# A minibinder for PaaJ, one mutation at a time

The starting design is a 69-residue minibinder that lies with its third strand along a strand of its target, the phenylacetate-CoA oxygenase subunit PaaJ from Chloroflexota. Every structure and binding effect described here is inferred by computation rather than observed in an experiment.

The target sequence, possibly a single domain of the protein: MVSDGREAKGRLTRETILAVLETVKDPEIPTVSIVDLGLIYDVRVKDEEVEVDFAPTFVGCPALHAMEREIVERIQSLGAHSVRVRRVYRPPWTADRMNERARQALRELGIAPPRPAPAEITLTVFEKLPCPFCGSTDTRMENLFGPTSCRALFYCNTCQQPFEAFKPL

The starting binder: GNYIEIEVEGNRIYVYAYVDGELVELMLLYIRDKRRTRREAIRQVRRLAREYGIENEREAIRRVRRILN

Predicted complex (target, then binder):
Amino acid sequence: MVSDGREAKGRLTRETILAVLETVKDPEIPTVSIVDLGLIYDVRVKDEEVEVDFAPTFVGCPALHAMEREIVERIQSLGAHSVRVRRVYRPPWTADRMNERARQALRELGIAPPRPAPAEITLTVFEKLPCPFCGSTDTRMENLFGPTSCRALFYCNTCQQPFEAFKPL
Amino acid sequence: GNYIEIEVEGNRIYVYAYVDGELVELMLLYIRDKRRTRREAIRQVRRLAREYGIENEREAIRRVRRILN
């Protein structure tokens, strides 16, 4: 029963593609995969052609292009002859698509995870953002323009730590 | 505008489709057989042009033909 070392070359299934996509990390959050973030809406395979529906959470972020390039290259390396990634915006991405592994990784980096709220109600939720270090809601936005265009800088009045959060789009 | 950009790296052709300056689709085609890949790339450029109203379809097709001559 020896199959170790054999490549699963040409075995393009939804499952194997999702497994390789778990190795594609967000360049700004390198411990979190695009699957953990809930950015993969669909994977379709026909012969050696693969299509991926990718739902970006923060449109216009430069890291987005890098993630899309990595998606197509990683799947092509699995044996695909053609790989297509489409940006999809429907249904809108919501925070409940992010798994707990991603949420914890964000907190460890000092980035408040997005709250699981209805997509159409974002500003009020954003203003009471819990501090990722201590959980206090006594927080304020310090700077709309944080380290990247996708994130804003906040400050926790309770533990006196700066932290980051994703901007609502 | 709505346009296609084509980039080649080794045996990989990247086809980028933009709508009003925003990337909406990225496609990678692996070059195994130049004639077959050329036909497929032209087919995909035409599909993208129909789907997204691409303004530079003819130039994109000419570039595919030059690359996969």

Backbone hydrogen bonds join the two strands, pairing binder V24, L26, L28 and Y30 with target R87, V85, V83 and H81, respectively. Beside this seam runs a target helix, against which the binder rests L23, L26 and L28, along with Y14 and Y16 from its second strand. Charged pairs surround these contacts: binder E7 and E9 meet target R69, binder E22 meets target R87, binder E25 meets target R84, and binder R32 meets target E48. Each mutant is compared with the current lead, the best design so far, which at first is the starting design.

## The pairing strand

With L23→P, the predicted association with the target deteriorates sharply. Binder L23, early in the third strand, lies against target H65 and makes a backbone hydrogen bond to target R87. The mutant cannot be placed on the target with confidence, so any explanation rests on the original contacts. Proline has no amide hydrogen and its ring restricts the backbone, so it probably distorts the strand as well as removing the leucine's packing.

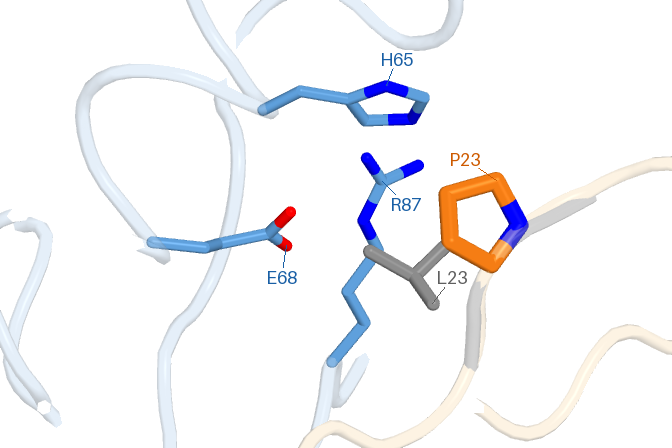
L23→P laid onto the earlier design's pose near target H65, E68 and R87, with the old side chain gray, the new one orange and target residues blue. Here and below, any dashes link polar atoms that lie close in one sampled model; the text goes by what most predictions agree on, which may be fewer bonds.

Modelled binding, given L29→Q, drops far below that of the current lead. Binder L29 sits toward the other end of the strand, touching target S82, and the glutamine mutant finds no reliable bound position. A polar amide might look like a natural partner for serine, but the result suggests that nonpolar packing matters more here.

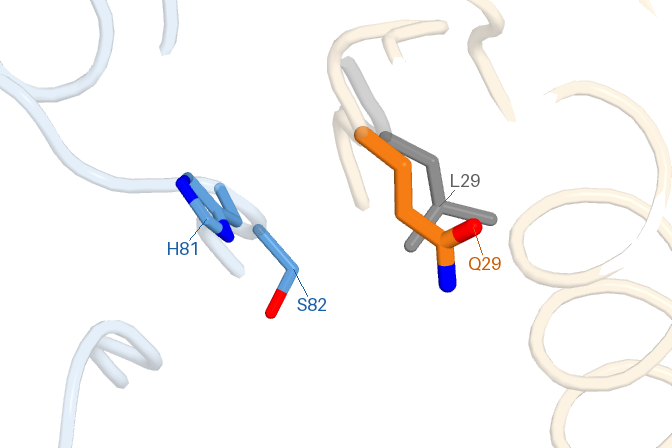
L29→Q laid onto the earlier design's pose, with target H81 and S82.

Once L26→H is made, the computed interaction is badly undermined. Binder L26 occupies the middle of the seam, pairing its backbone with target V85 while its side chain nestles against E68, R69 and V72 of the target helix. No convincing complex emerges with histidine. Even charged residues have hydrocarbon stems, and a leucine probably suits those stems and the neighboring valine better than a flat, polar ring does.

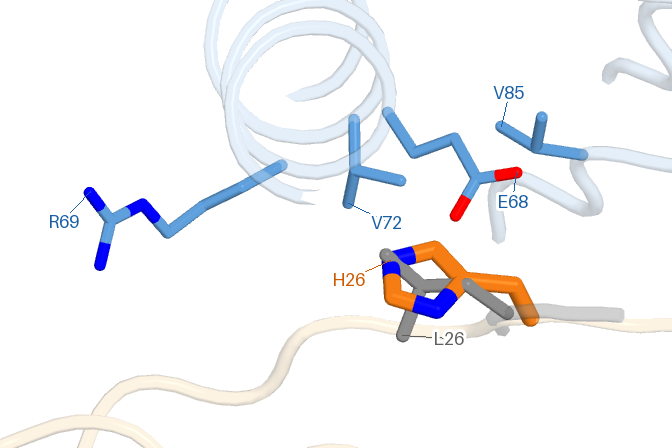
L26→H with target E68, R69, V72 and V85.

If L28→Y is applied, binding is expected to fall steeply. Binder L28 pairs with the backbone of target V83 and fits against target V72, E73 and Q76, farther along the same helix. The mutant's placement is uncertain. A plausible reading is that tyrosine is too long for this space and cannot be housed without prying the strands apart.

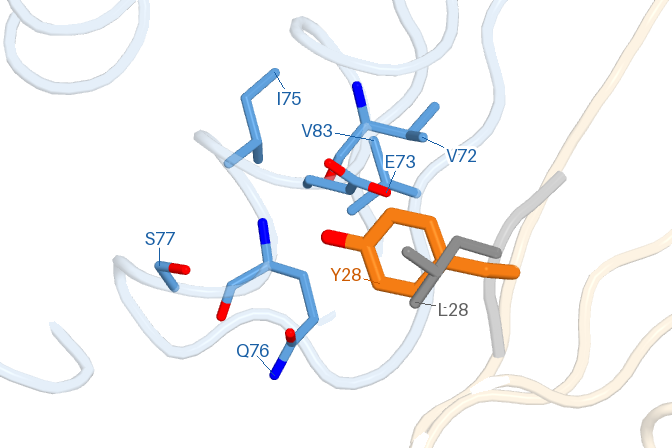
L28→Y laid onto the earlier design's pose, with target V72, E73, I75, Q76, S77 and V83.

In terms of predicted binding, E22→Q is a large step backward from the current lead. At the near end of the strand, binder E22 forms a salt bridge with target R87 and a hydrogen bond to target Y89. Glutamine keeps roughly the same shape and can still form hydrogen bonds, yet the mutant has no dependable pose. That points to the negative charge as the useful feature.

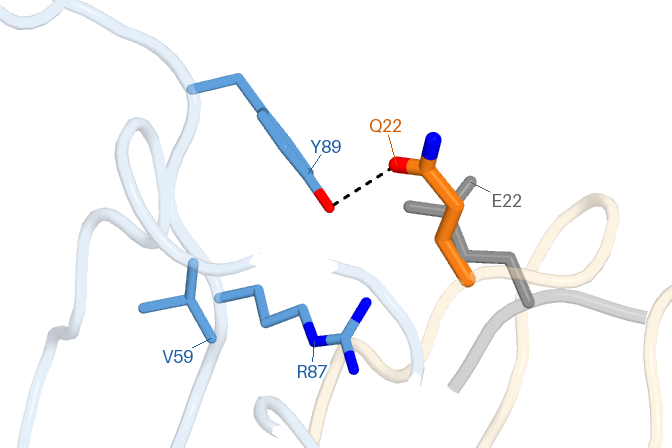
E22→Q with target V59, R87 and Y89.

With E22→R, the modelled association also deteriorates greatly, and again no bound arrangement is well supported. Arginine puts a positive charge where the binder's glutamate faces target R87, probably turning attraction into repulsion. Both mutations at this position are consistent with a need for an acid, and the starting design remains the current lead.

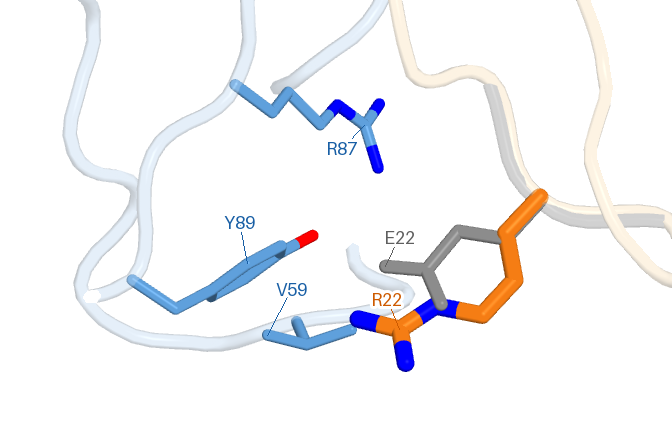
E22→R laid onto the earlier design's pose, with target V59, R87 and Y89.

## The binder's sheet and first helix

Predicted binding, given Y14→L, rises far above that of the current lead. On the second strand, binder Y14 spreads across target R69, V72 and E73 and hydrogen-bonds to E73, whereas the leucine touches only R69. Nearby, binder R12 trades its hydrogen bond to target Q76 for a salt bridge with target E73. The salt bridge between binder R32 and target E48 is lost.

The smaller side chain may let the sheet settle more comfortably on the target helix while freeing E73 for the binder's arginine. Notice that a residue can make many contacts without being the best occupant of its position. L14 is carried forward in the current lead.

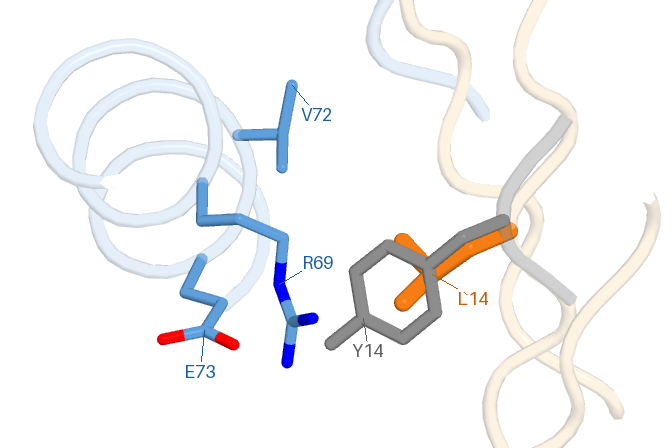
Y14→L with target R69, V72 and E73.

Once L29→F is made in this lead, the predicted interaction is severely weakened. Binder L29 still rests on target S82, and with phenylalanine the complex is no longer modelled with confidence. Since both side chains are hydrophobic, that property alone seems insufficient. The ring may fit poorly among the neighbors it has in this design.

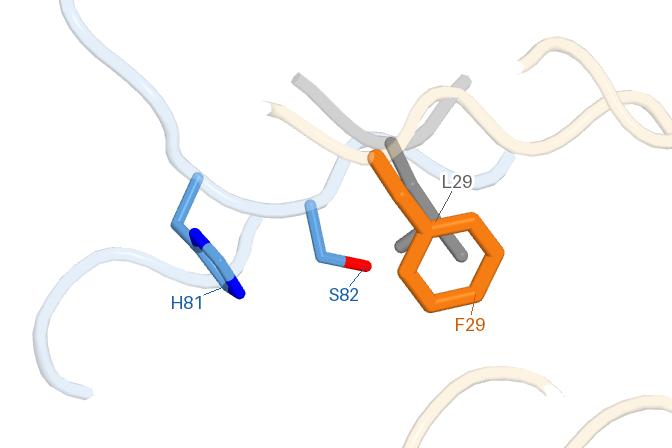
L29→F with target H81 and S82.

If T37→V is applied, computed binding goes down sharply. Binder T37 belongs to the first helix and has no consistent contact with the target, and the valine mutant yields no trustworthy pose. The contacts do not explain this result. Replacing a hydroxyl with a methyl might disturb the binder's own structure, but that is conjecture.

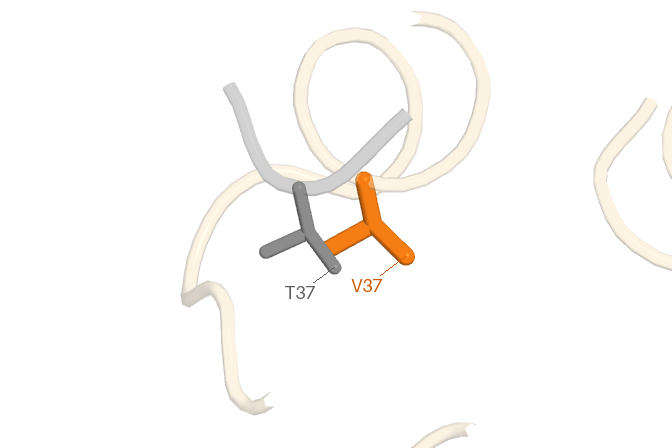
T37→V, with no target residue close enough to be drawn.

For modelled binding, Y16→D is a major setback relative to the current lead. Binder Y16, on the second strand, both lies against target R69 and hydrogen-bonds to it. Aspartate could in principle pair with an arginine, but this mutant settles into no clear position. It is probably too short to replace the ring's packing, and it adds negative charge where binder E7 and E9 already engage the same arginine.

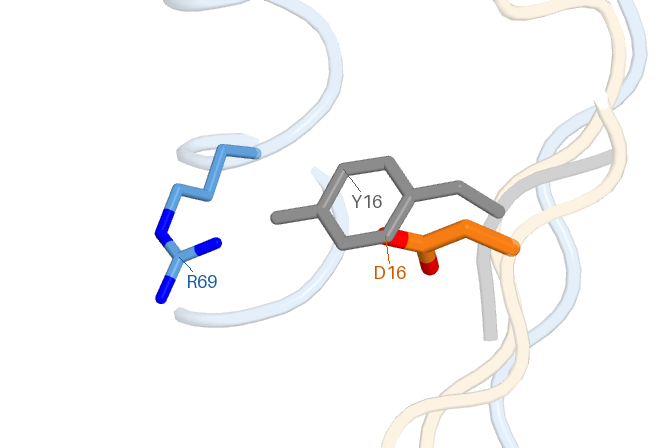
Y16→D with target R69.

With E51→D in the binder, the association is predicted to deteriorate greatly. This glutamate, in the first helix, only grazes target R84 and R86, and such faint contacts do not account for the mutant's lack of a reliable pose. The charge is unchanged, but aspartate is shorter and less favorable in helices, so the cost may lie within the binder.

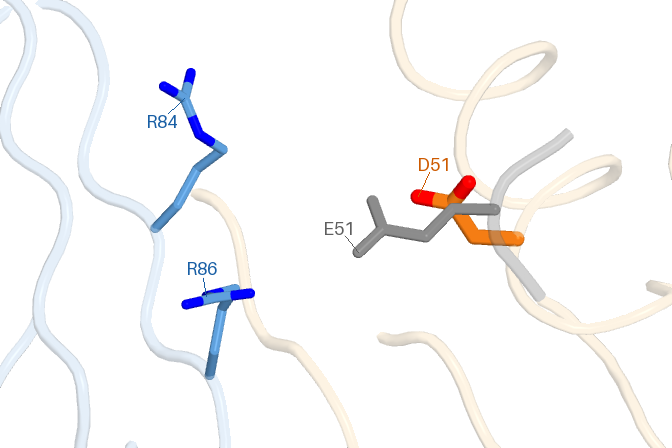
Binder E51→D with target R84 and R86.

## Along the target's strand

Computed binding, given M27→W, rises above that of the current lead. Binder M27 points to the opposite face of the third strand from L26 and L28, where it leans on target R84. Tryptophan keeps that contact and adds a hydrogen bond to target S82. Its broad ring and hydrogen-bond donor plausibly suit a surface that offers an arginine beside a serine.

Other contacts shift too. Binder L29 now reaches target H81, binder E40 hydrogen-bonds to that histidine, and binder R32 recovers its salt bridge with target E48, while binder R12 loses its bridge to target E73. The gain may owe something to this wider adjustment. W27 joins L14 in the current lead.

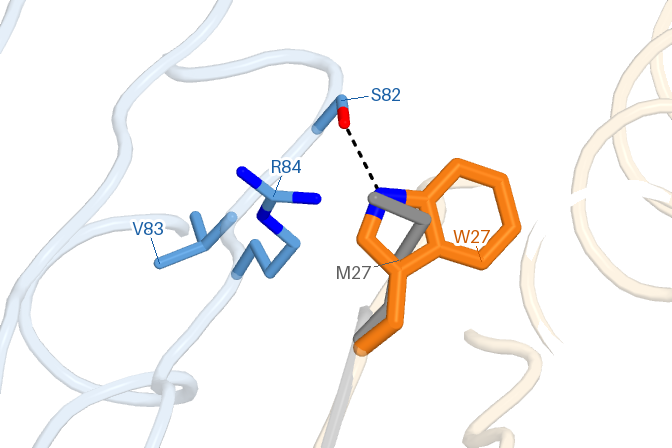
M27→W with target S82, V83 and R84.

Once L23→P is made in this newer lead, the modelled interaction is again badly undermined. Binder L23 still touches target H65 and bonds through the backbone to target R87, and proline again leaves the complex without a credible pose. The changes elsewhere apparently cannot compensate for a proline in the pairing strand.

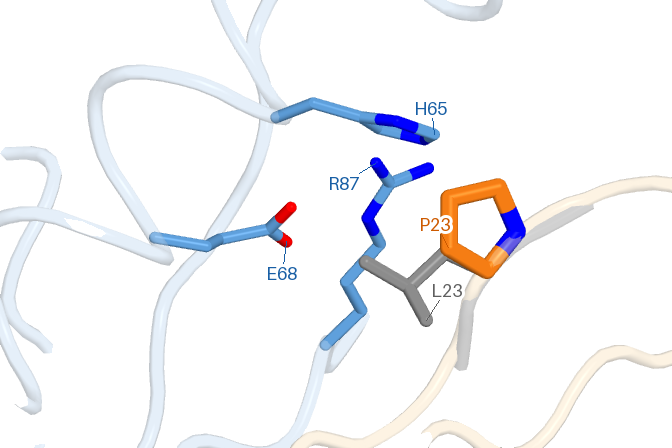
L23→P laid onto the earlier design's pose, with target H65, E68 and R87.

If L29→F is applied to the current lead, binding is predicted to go up. Binder L29 contacts target H81 and S82 in this design, while phenylalanine keeps only S82. Binder R36, from the first helix, comes to rest on target H81, and binder R32 gives up its packing there.

The only sequence difference from the earlier, much poorer F29 mutant is W27 in place of M27, so the predicted value of phenylalanine depends on that neighbor. Residues two apart on a strand point the same way, and the tryptophan may help seat the second ring. The current lead now carries L14, W27 and F29.

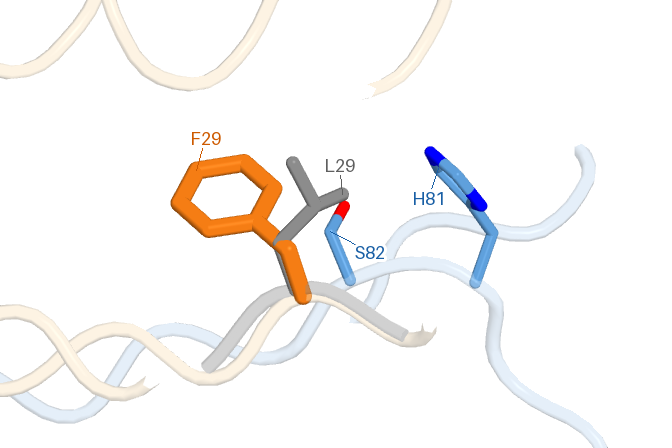
L29→F with target H81 and S82.

## Around the target's histidines

In terms of expected binding, E40→N is a long step backward from the current lead. Binder E40 reaches from the first helix to hydrogen-bond with H81 in a target loop, and the asparagine mutant cannot be positioned with any assurance. Shorter and uncharged, asparagine may fail to make that bond, and it is also a poorer helix former.

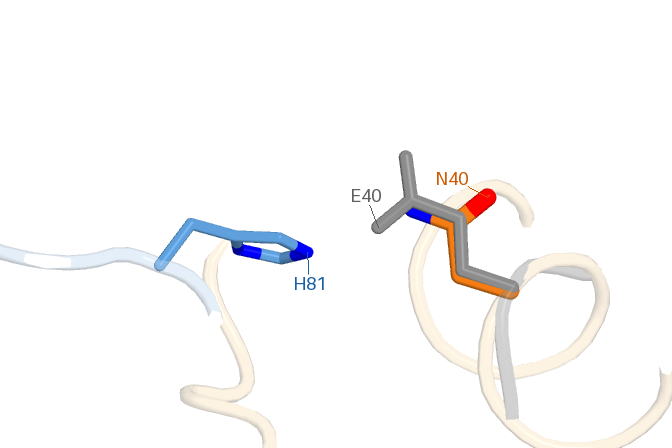
E40→N laid onto the earlier design's pose, with target H81.

With Y18→N, the computed association deteriorates sharply. Binder Y18, on the second strand, only brushes target H65, and asparagine makes no lasting target contact. So small a change at the interface hardly explains so large an effect. The aromatic ring may instead support the binder's own sheet.

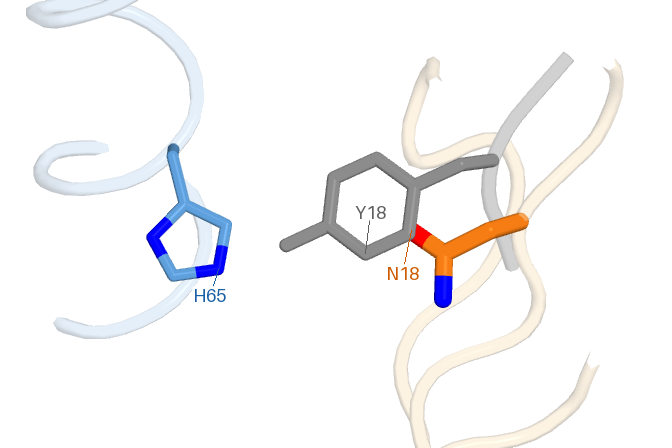
Y18→N with target H65.

Predicted binding, given Y18→V, also drops far below that of the current lead. Where the binder's tyrosine lightly touches target H65, valine leaves the whole placement in doubt. Valine is hydrophobic and well suited to strands, so neither property seems to be enough. Both mutations suggest a role for the size or shape of the ring, and Y18 stays.

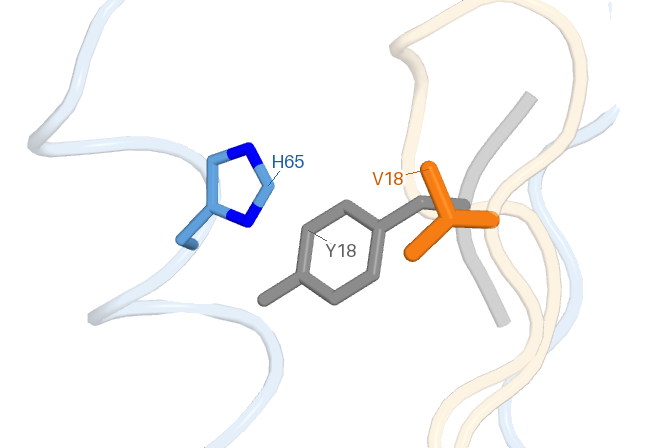
Y18→V with target H65.

## The whole interface

The best design overall carries Y14→L, M27→W and L29→F. Its interface is modelled with confidence, and it is predicted to bind far better than the starting design.

Its sequence: GNYIEIEVEGNRILVYAYVDGELVELWLFYIRDKRRTRREAIRQVRRLAREYGIENEREAIRRVRRILN

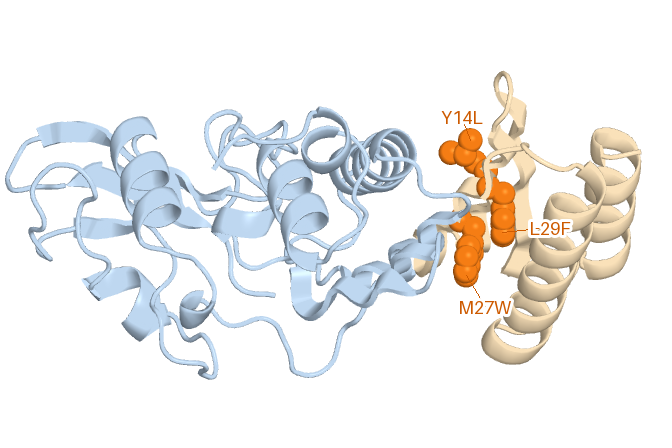
The whole final complex, with the target pale blue, the binder pale orange and the side chains that differ from the start as orange spheres.

For this target, the predictions favor a binder strand that pairs with the backbone from target H81 to R87, with leucines at binder positions 23, 26 and 28 facing the target helix. On the strand's other face, they favor tryptophan at 27, against target S82 and R84, and phenylalanine at 29 when that tryptophan is present. Target R69 is best served by leucine at binder position 14 and tyrosine at 16, while glutamates at binder positions 22 and 40 suit target R87 and H81. Binder E7, E9 and E25 also pair with target arginines, though no mutant tests them.

The predictions argue against proline at binder position 23, polar or oversized rings at 26 and 28, glutamine at 29, aspartate at 16, and loss of the acid at 22 or 40. They also favor keeping binder Y18, T37 and E51, which have little or no contact with the target but where every replacement tried carries a large predicted cost.